A helical surface rich in aspartate and glutamate poses a chemical problem: a binder must displace water from its carboxylates and offer them new partners, while also covering the nonpolar patches between them. The target here, a nucleic acid-binding protein from Streptomyces, presents such a surface to a 121-residue nanobody. All structures are predicted, and every outcome is computed from their interfaces rather than measured.

Target sequence: MATYDFPQDLRDAQLALHQTRAAYEEYARTLPWSAEPLPGWEAEKQLHSGFRSSKPDSPGYTEEQHAEVARFRAELLELSSTVTTHPFWKQVERGQVVDARMRLKHQHEASEAV

Starting nanobody: QVQLVETGGGLVQPGGSLRLSCTASGYSMSYYSMNWVRQAPGKGLEWLSGISPSGKSFYYVDSVKGRFTISRDNAKNTLYLQMNSLQPDDTAVYFCARLKSMPSRLSGGYWGQGTQVTVSS

Folding the sequences together gives this model.
């Protein structure tokens, strides 16, 4: 069974990525269902097309919401790049890289046992 | 124990400049966006500027664009705000913060104690 001794800076970067993704997901739940203004529709029973569930009109994102989404996406890209391009991965045997990456990604789930 | 400590505040005349610093301890600033927020006397919190973990992306509220410059030195675990062309309405306590997100951007996270900036003739 392979074990990996991840460097502290790599573990810190992965933690930051996890936390930032969670923060973005929490923020995204407050957004309209579409980034662009789009008309909604009402649920209706149609003889030829069956049932269609409703959506309200979407106002689209405000300028502030667009800016915050762009900031989150830029931060997530920077952090993901830091993790994926870390020199540690060159030390891992080629056949184990996928497993090592998965273990790093999930290490915070296991660390709650302290 | 995460700590953020601001320094560099003071009294300046209108048109003057100040450089604020914020040093982090207890975590690596390198992996987090950092922000400056101010609170004028008797007013609420106002977000001013933010900077991405690498420093490649930075953002400003319109009222400070062209006058304030955010930067960071990740090797020193330090955030900066260069403030030029200061006016009396820039008088406030200035906070360094690692914020969570919008709309809860100005609540939660880690905050320094603040540093006073007073612009007066």
């Amino acid at each position: 069974m392979a074990t990996y001794d991840f460097p502290q800076d790599l573990r810190d970067a992965q933690l930051a990525l996890h936390q930032t993704r969670a923060a973005y997901e929490e923020y995204a739940r407050t957004l309209p269902w579409s980034a662009e203004p789009l008309p909604g529709w009402e649920a209706e029973k149609q003889l030829h097309s069956g049932f269609r569930s409703s959506k309200p009109d979407s106002p689209g994102y405000t300028e502030e919401q667009h800016a915050e989404v762009a900031r989150f996406r830029a931060e997530l890209l920077e952090l993901s790049s830091t993790v994926t391009t870390h020199p540690f991965w060159k030390q891992v045997e080629r056949g184990q890289v996928v497993d090592a990456r998965m273990r790093l990604k999930h290490q915070h789930e296991a660390s709650e046992a302290v | 124990q995460v700590q953020l400590v601001e320094t560099g505040g003071g009294l300046v005349q209108p048109g003057g400049s100040l450089r604020l610093s914020c040093t982090a301890s207890g975590y690596s600033m390198s992996y987090y966006s950092m922000n400056w927020v101010r609170q004028a006397p008797g007013k609420g919190l106002e977000w001013l500027s933010g900077i991405s973990p690498s420093g490649k992306s930075f953002y400003y509220v319109d009222s400070v664009k062209g006058r304030f410059t955010i930067s960071r030195d990740n090797a020193k675990n330090t955030l900066y705000l260069q403030m030029n062309s200061l006016q009396p309405d820039d008088t406030a306590v200035y906070f360094c913060a690692r914020l969570k997100s919008m709309p809860s951007r100005l609540s939660g996270g880690y905050w320094g104690q603040g540093t006073q900036v007073t612009v007066s003739s």

Numbering is sequential along each chain and follows no antibody scheme. The nanobody's CDR1 loop lies against target residues from D9 to Q19 and reaches E75 and L79. CDR2 meets R71 and E78, and CDR3 meets Y27, E68 and F72. Each design is made from, and compared with, the best so far, called the template.

The first design carries S101G in CDR3, where the serine rests against target F72. Predicted affinity increases, and this becomes the template. Glycine makes no lasting contact and binder M102 loses its backbone hydrogen bond to target E68, but binder P53 now packs against target L79. A more flexible loop may let the nanobody seat itself differently.

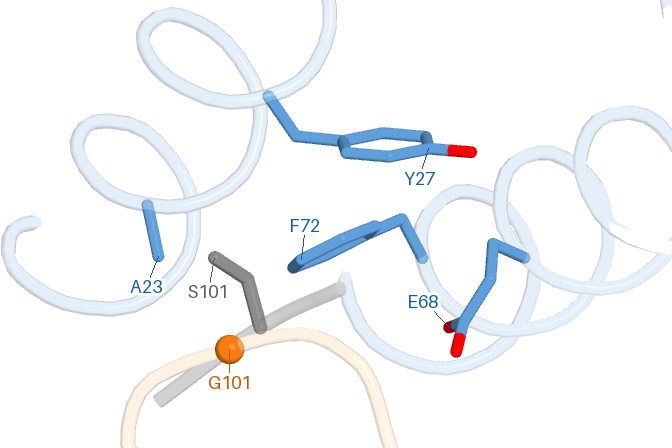
S101G beside target Y27, E68 and F72, with the old side chain in gray, the new residue in orange and the target in blue. Dashes in these pictures mark polar contacts in a single prediction; some don't hold up in repeat predictions, and the text doesn't count them.

In CDR2, Y59A replaces a tyrosine that lies against target R71. The substitution is predicted to be severely damaging. Alanine scarcely reaches the arginine, and binder S52 and P53 lose their contacts with target E78 and L79. A broad ring against R71 probably steadies the whole loop.

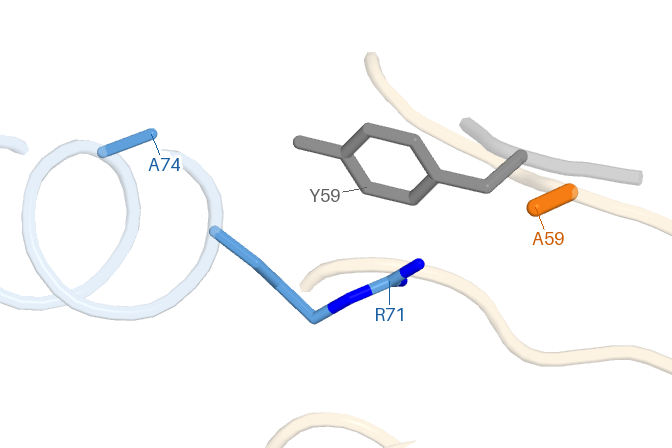
Y59A with target R71 and A74.

L99Y+M102G alters two CDR3 residues: L99 has no stable target contact, while M102 packs against target Y27 and E68. Predicted affinity decreases sharply. No reliable binding pose emerges, so contacts cannot show which substitution is responsible.

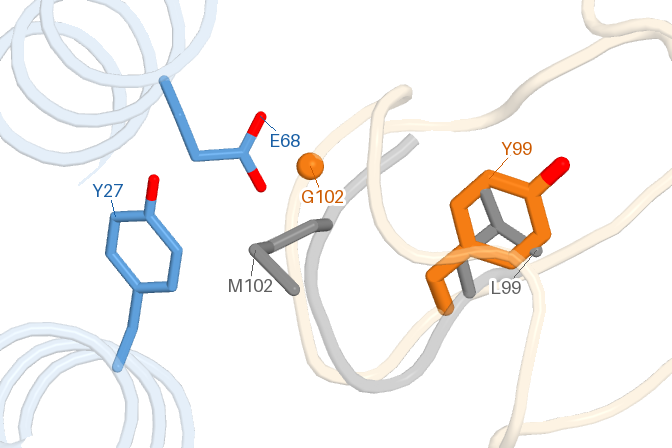
L99Y+M102G near target Y27 and E68.

Y59W+M102G removes the same methionine from target Y27 and E68 and enlarges the ring on target R71. The pair is predicted to be advantageous, and both substitutions enter the template. Tryptophan keeps the R71 contact, and the backbone of G102 hydrogen bonds to E68. Elsewhere, binder Y31 bonds to the backbone of target D9, binder S33 packs against target E75, and binder R105 forms a salt bridge with target E26. Neither substitution earns sole credit, but since glycine is acceptable here, L99Y becomes the likelier problem in the preceding design.

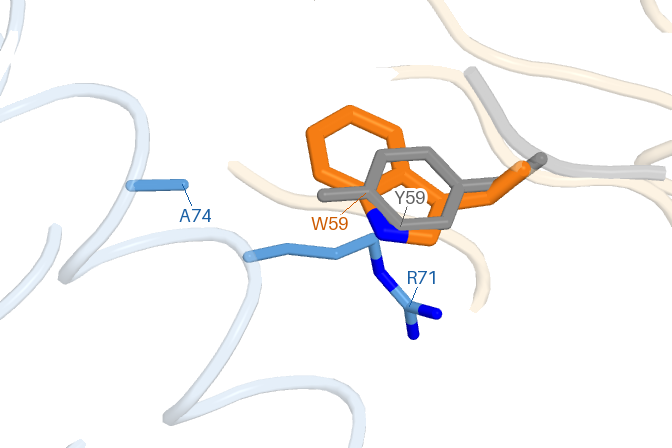
Y59W with target R71 and A74.

Y31L+S57L introduces two leucines. Besides its bond to target D9, Y31 covers D12, A13 and L79, whereas S57 only grazes target A74 and E78. Predicted affinity decreases. L31 retains D12 and A13 but loses D9 and L79, binder P53 also leaves L79, and L57 stays peripheral. The losses suggest that leucine is too small at position 31, although its effect is not isolated.

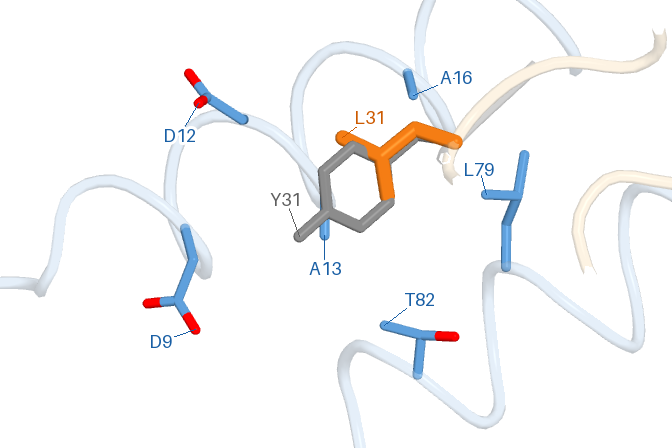
Y31L among target D9, D12, A13 and L79.

W59I+G101K replaces the tryptophan on target R71 and a glycine at the fringe of target E68 and F72. This combination is predicted to be damaging. The nanobody shifts, placing I59 on target A67. K101 lies along target T20, A23 and F72 and forms a salt bridge with E75, but also approaches the positive charge of R71. Other contacts appear, while binder Y32, P53 and P103 lose those with target Q19, L79 and R71, respectively. The new interactions apparently fail to repay the disruption.

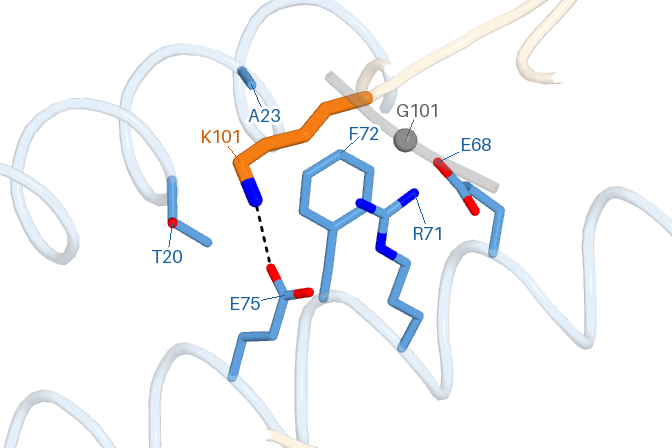
G101K among target T20, A23, R71, F72 and E75.

Y32F+S57G removes two hydroxyl groups. Y32 packs against target A16 and hydrogen bonds to Q19, while S57 sits at the edge of target A74 and E78. A large decrease in predicted affinity follows, with no dependable pose. Loss of the Q19 bond, a loosened CDR2, or both could be responsible.

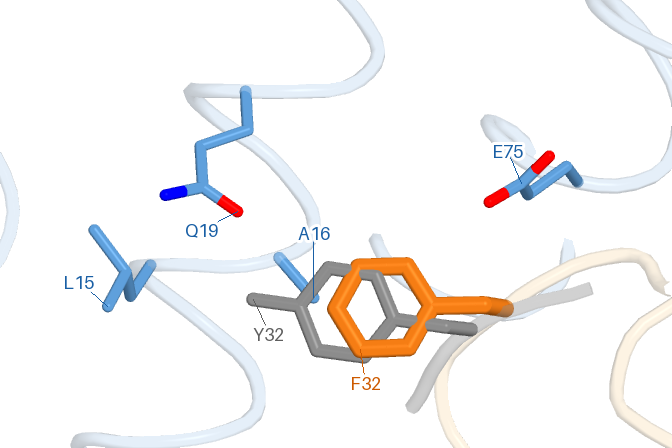
Y32F near target L15, A16, Q19 and E75.

Y32L+S33G changes that tyrosine on target A16 and Q19 together with its neighbor, a serine that touches and hydrogen bonds to target E75. The design is predicted to be strongly damaging. Its placement is uncertain, but removing adjacent polar side chains plausibly weakens the hold of CDR1 on two stretches of helix at once.

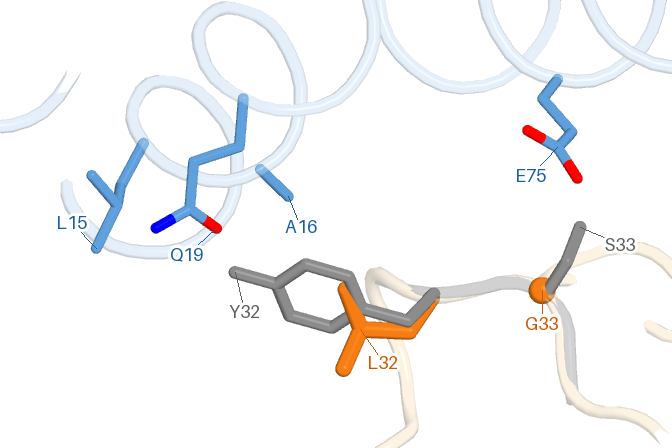
Y32L+S33G laid onto the template's pose, near target A16, Q19 and E75.

K56E reverses the charge of a CDR2 lysine that only brushes target E78. Predicted affinity decreases steeply, and the complex has no well-defined arrangement. Repulsion between the new carboxylate and E78 is a likely cause, since charge acts beyond the range of direct contact.

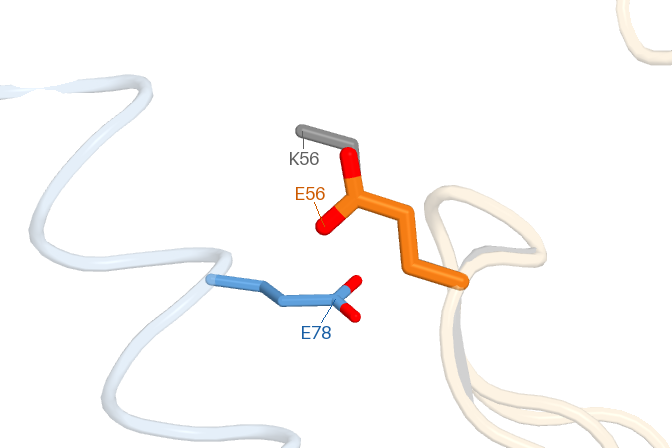
K56E laid onto the template's pose, beside target E78.

Y31F keeps the ring that covers target D12, A13 and L79 but removes the hydroxyl of a residue bonded to the D9 backbone. The substitution is predicted to be highly damaging, and no convincing pose is found. In this template the hydroxyl evidently matters, perhaps through that bond.

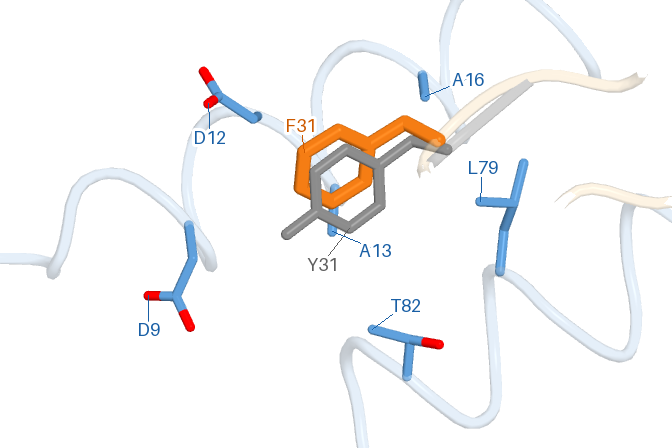
Y31F laid onto the template's pose, among target D9, D12, A13 and L79.

Y32F+P103I changes the tyrosine on target A16 and Q19 and a CDR3 proline resting on target R71. Predicted affinity decreases. F32 keeps A16 but cannot bond to Q19. I103 keeps R71 and adds a backbone hydrogen bond to target E68, while binder S104 loses a bond to that glutamate. Both designs containing Y32F fall behind, which points to a useful hydroxyl without proving it.

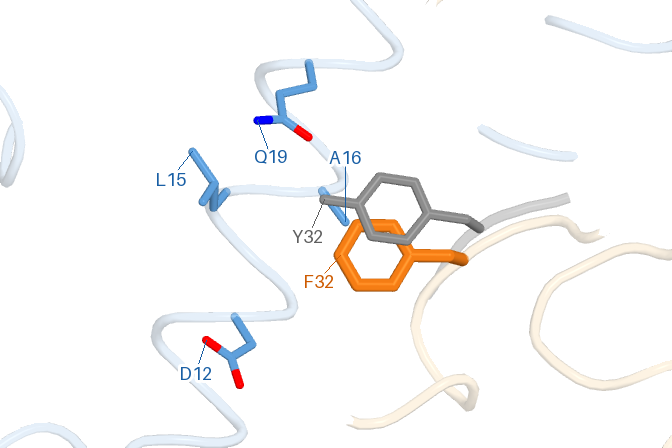
Y32F with target D12, L15, A16 and Q19.

G102D+R105E places two acids in CDR3, where the glycine backbone bonds to target E68 and the arginine pairs with target E26. Predicted affinity decreases greatly. There is no trustworthy pose to inspect, but acids facing these glutamates would be expected to repel them.

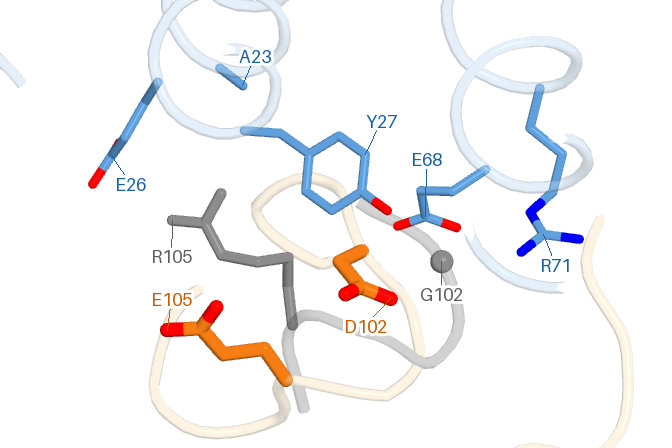
G102D+R105E laid onto the template's pose, near target E26, Y27 and E68.

R105V exchanges the arginine paired with target E26 for a short, branched, nonpolar residue. The change is predicted to be very damaging. Valine finds no steady partner, and the nanobody moves on the target. The lost salt bridge may contribute, but valine may also suit the shape of this loop poorly.

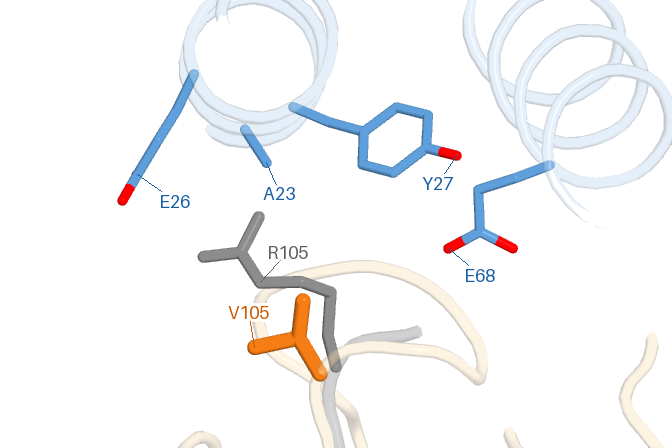
R105V near target A23, E26, Y27 and E68.

S57N+R105S replaces the same partner of target E26 and lengthens the serine bordering target A74 and E78. Predicted affinity increases, and both substitutions are carried forward. N57 hydrogen bonds to E78, S105 has no persistent contact, and binder Y31 loses its bond to target D9. The E26 salt bridge is therefore dispensable in this setting. The added E78 bond may compensate for it, or serine may fit the loop better than valine does.

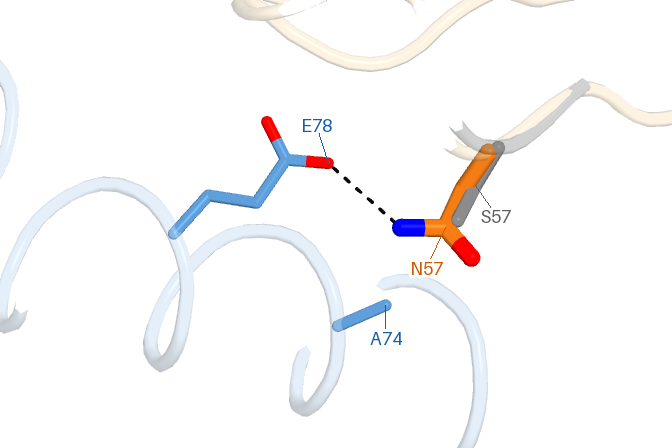
S57N with target A74 and E78.

Y32I+S54E changes the tyrosine that contacts target A16 and Q19 and a CDR2 serine that hydrogen bonds to target E78 through both backbone and side chain. Predicted affinity decreases drastically, and the pose is unresolved. Isoleucine cannot supply the Q19 bond, and glutamate probably repels E78, so either substitution could contribute.

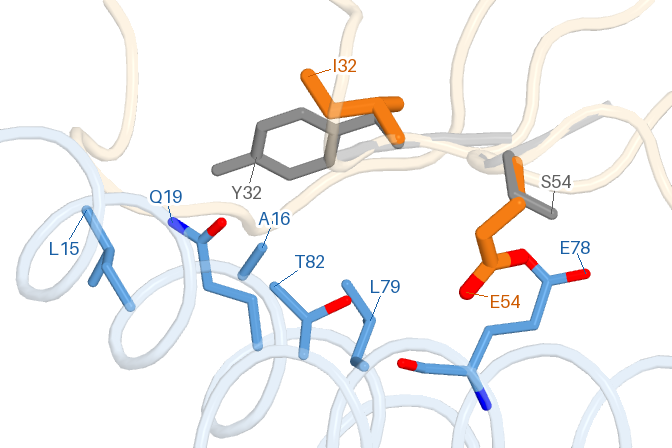
Y32I+S54E laid onto the template's pose, near target A16, Q19 and E78.

Y31F+G102A alters a tyrosine that now simply packs against target D12 and A13, and the glycine whose backbone bonds to target E68. The pair is predicted to be tolerated, with affinity about unchanged, so the template stays. F31 contacts target D9, D12 and A13, while A102 trades the backbone bond for packing against target Y27, E68 and F72. Y31F may cost less here because the D9 bond is already absent, or because alanine offsets the loss.

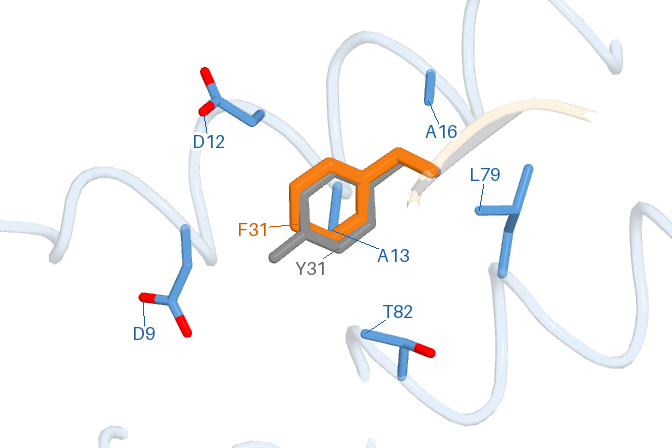
Y31F with target D9, D12, A13, A16, L79 and T82.

The best design overall is S57N+Y59W+S101G+M102G+R105S, with a confidently modelled interface and a predicted affinity far above that of the start.

Final nanobody: QVQLVETGGGLVQPGGSLRLSCTASGYSMSYYSMNWVRQAPGKGLEWLSGISPSGKNFWYVDSVKGRFTISRDNAKNTLYLQMNSLQPDDTAVYFCARLKGGPSSLSGGYWGQGTQVTVSS

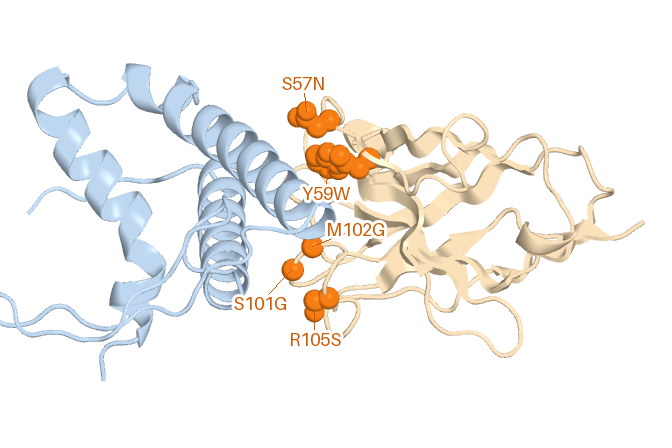
The final complex, with the target in pale blue, the binder in pale orange and the side chains that differ from the start as orange spheres.

The predictions favor a binder that meets this target's glutamates with neutral hydrogen bond donors: binder S52, S54 and N57 around target E78, S33 at E75, and the G102 backbone and S104 at E68. They also favor aromatic side chains, with binder Y31 over target D12 and A13, Y32 on A16 and Q19, and W59 joining P103 on R71. Binder P53 covers target L79, and small residues suit binder positions 101 and 102. The predictions disfavor new acids near target E26, E68 or E78, aliphatic replacements for the three aromatic residues, and valine at binder position 105. The value of the Y31 hydroxyl, and of a positive charge at 105, appears to depend on the surrounding substitutions.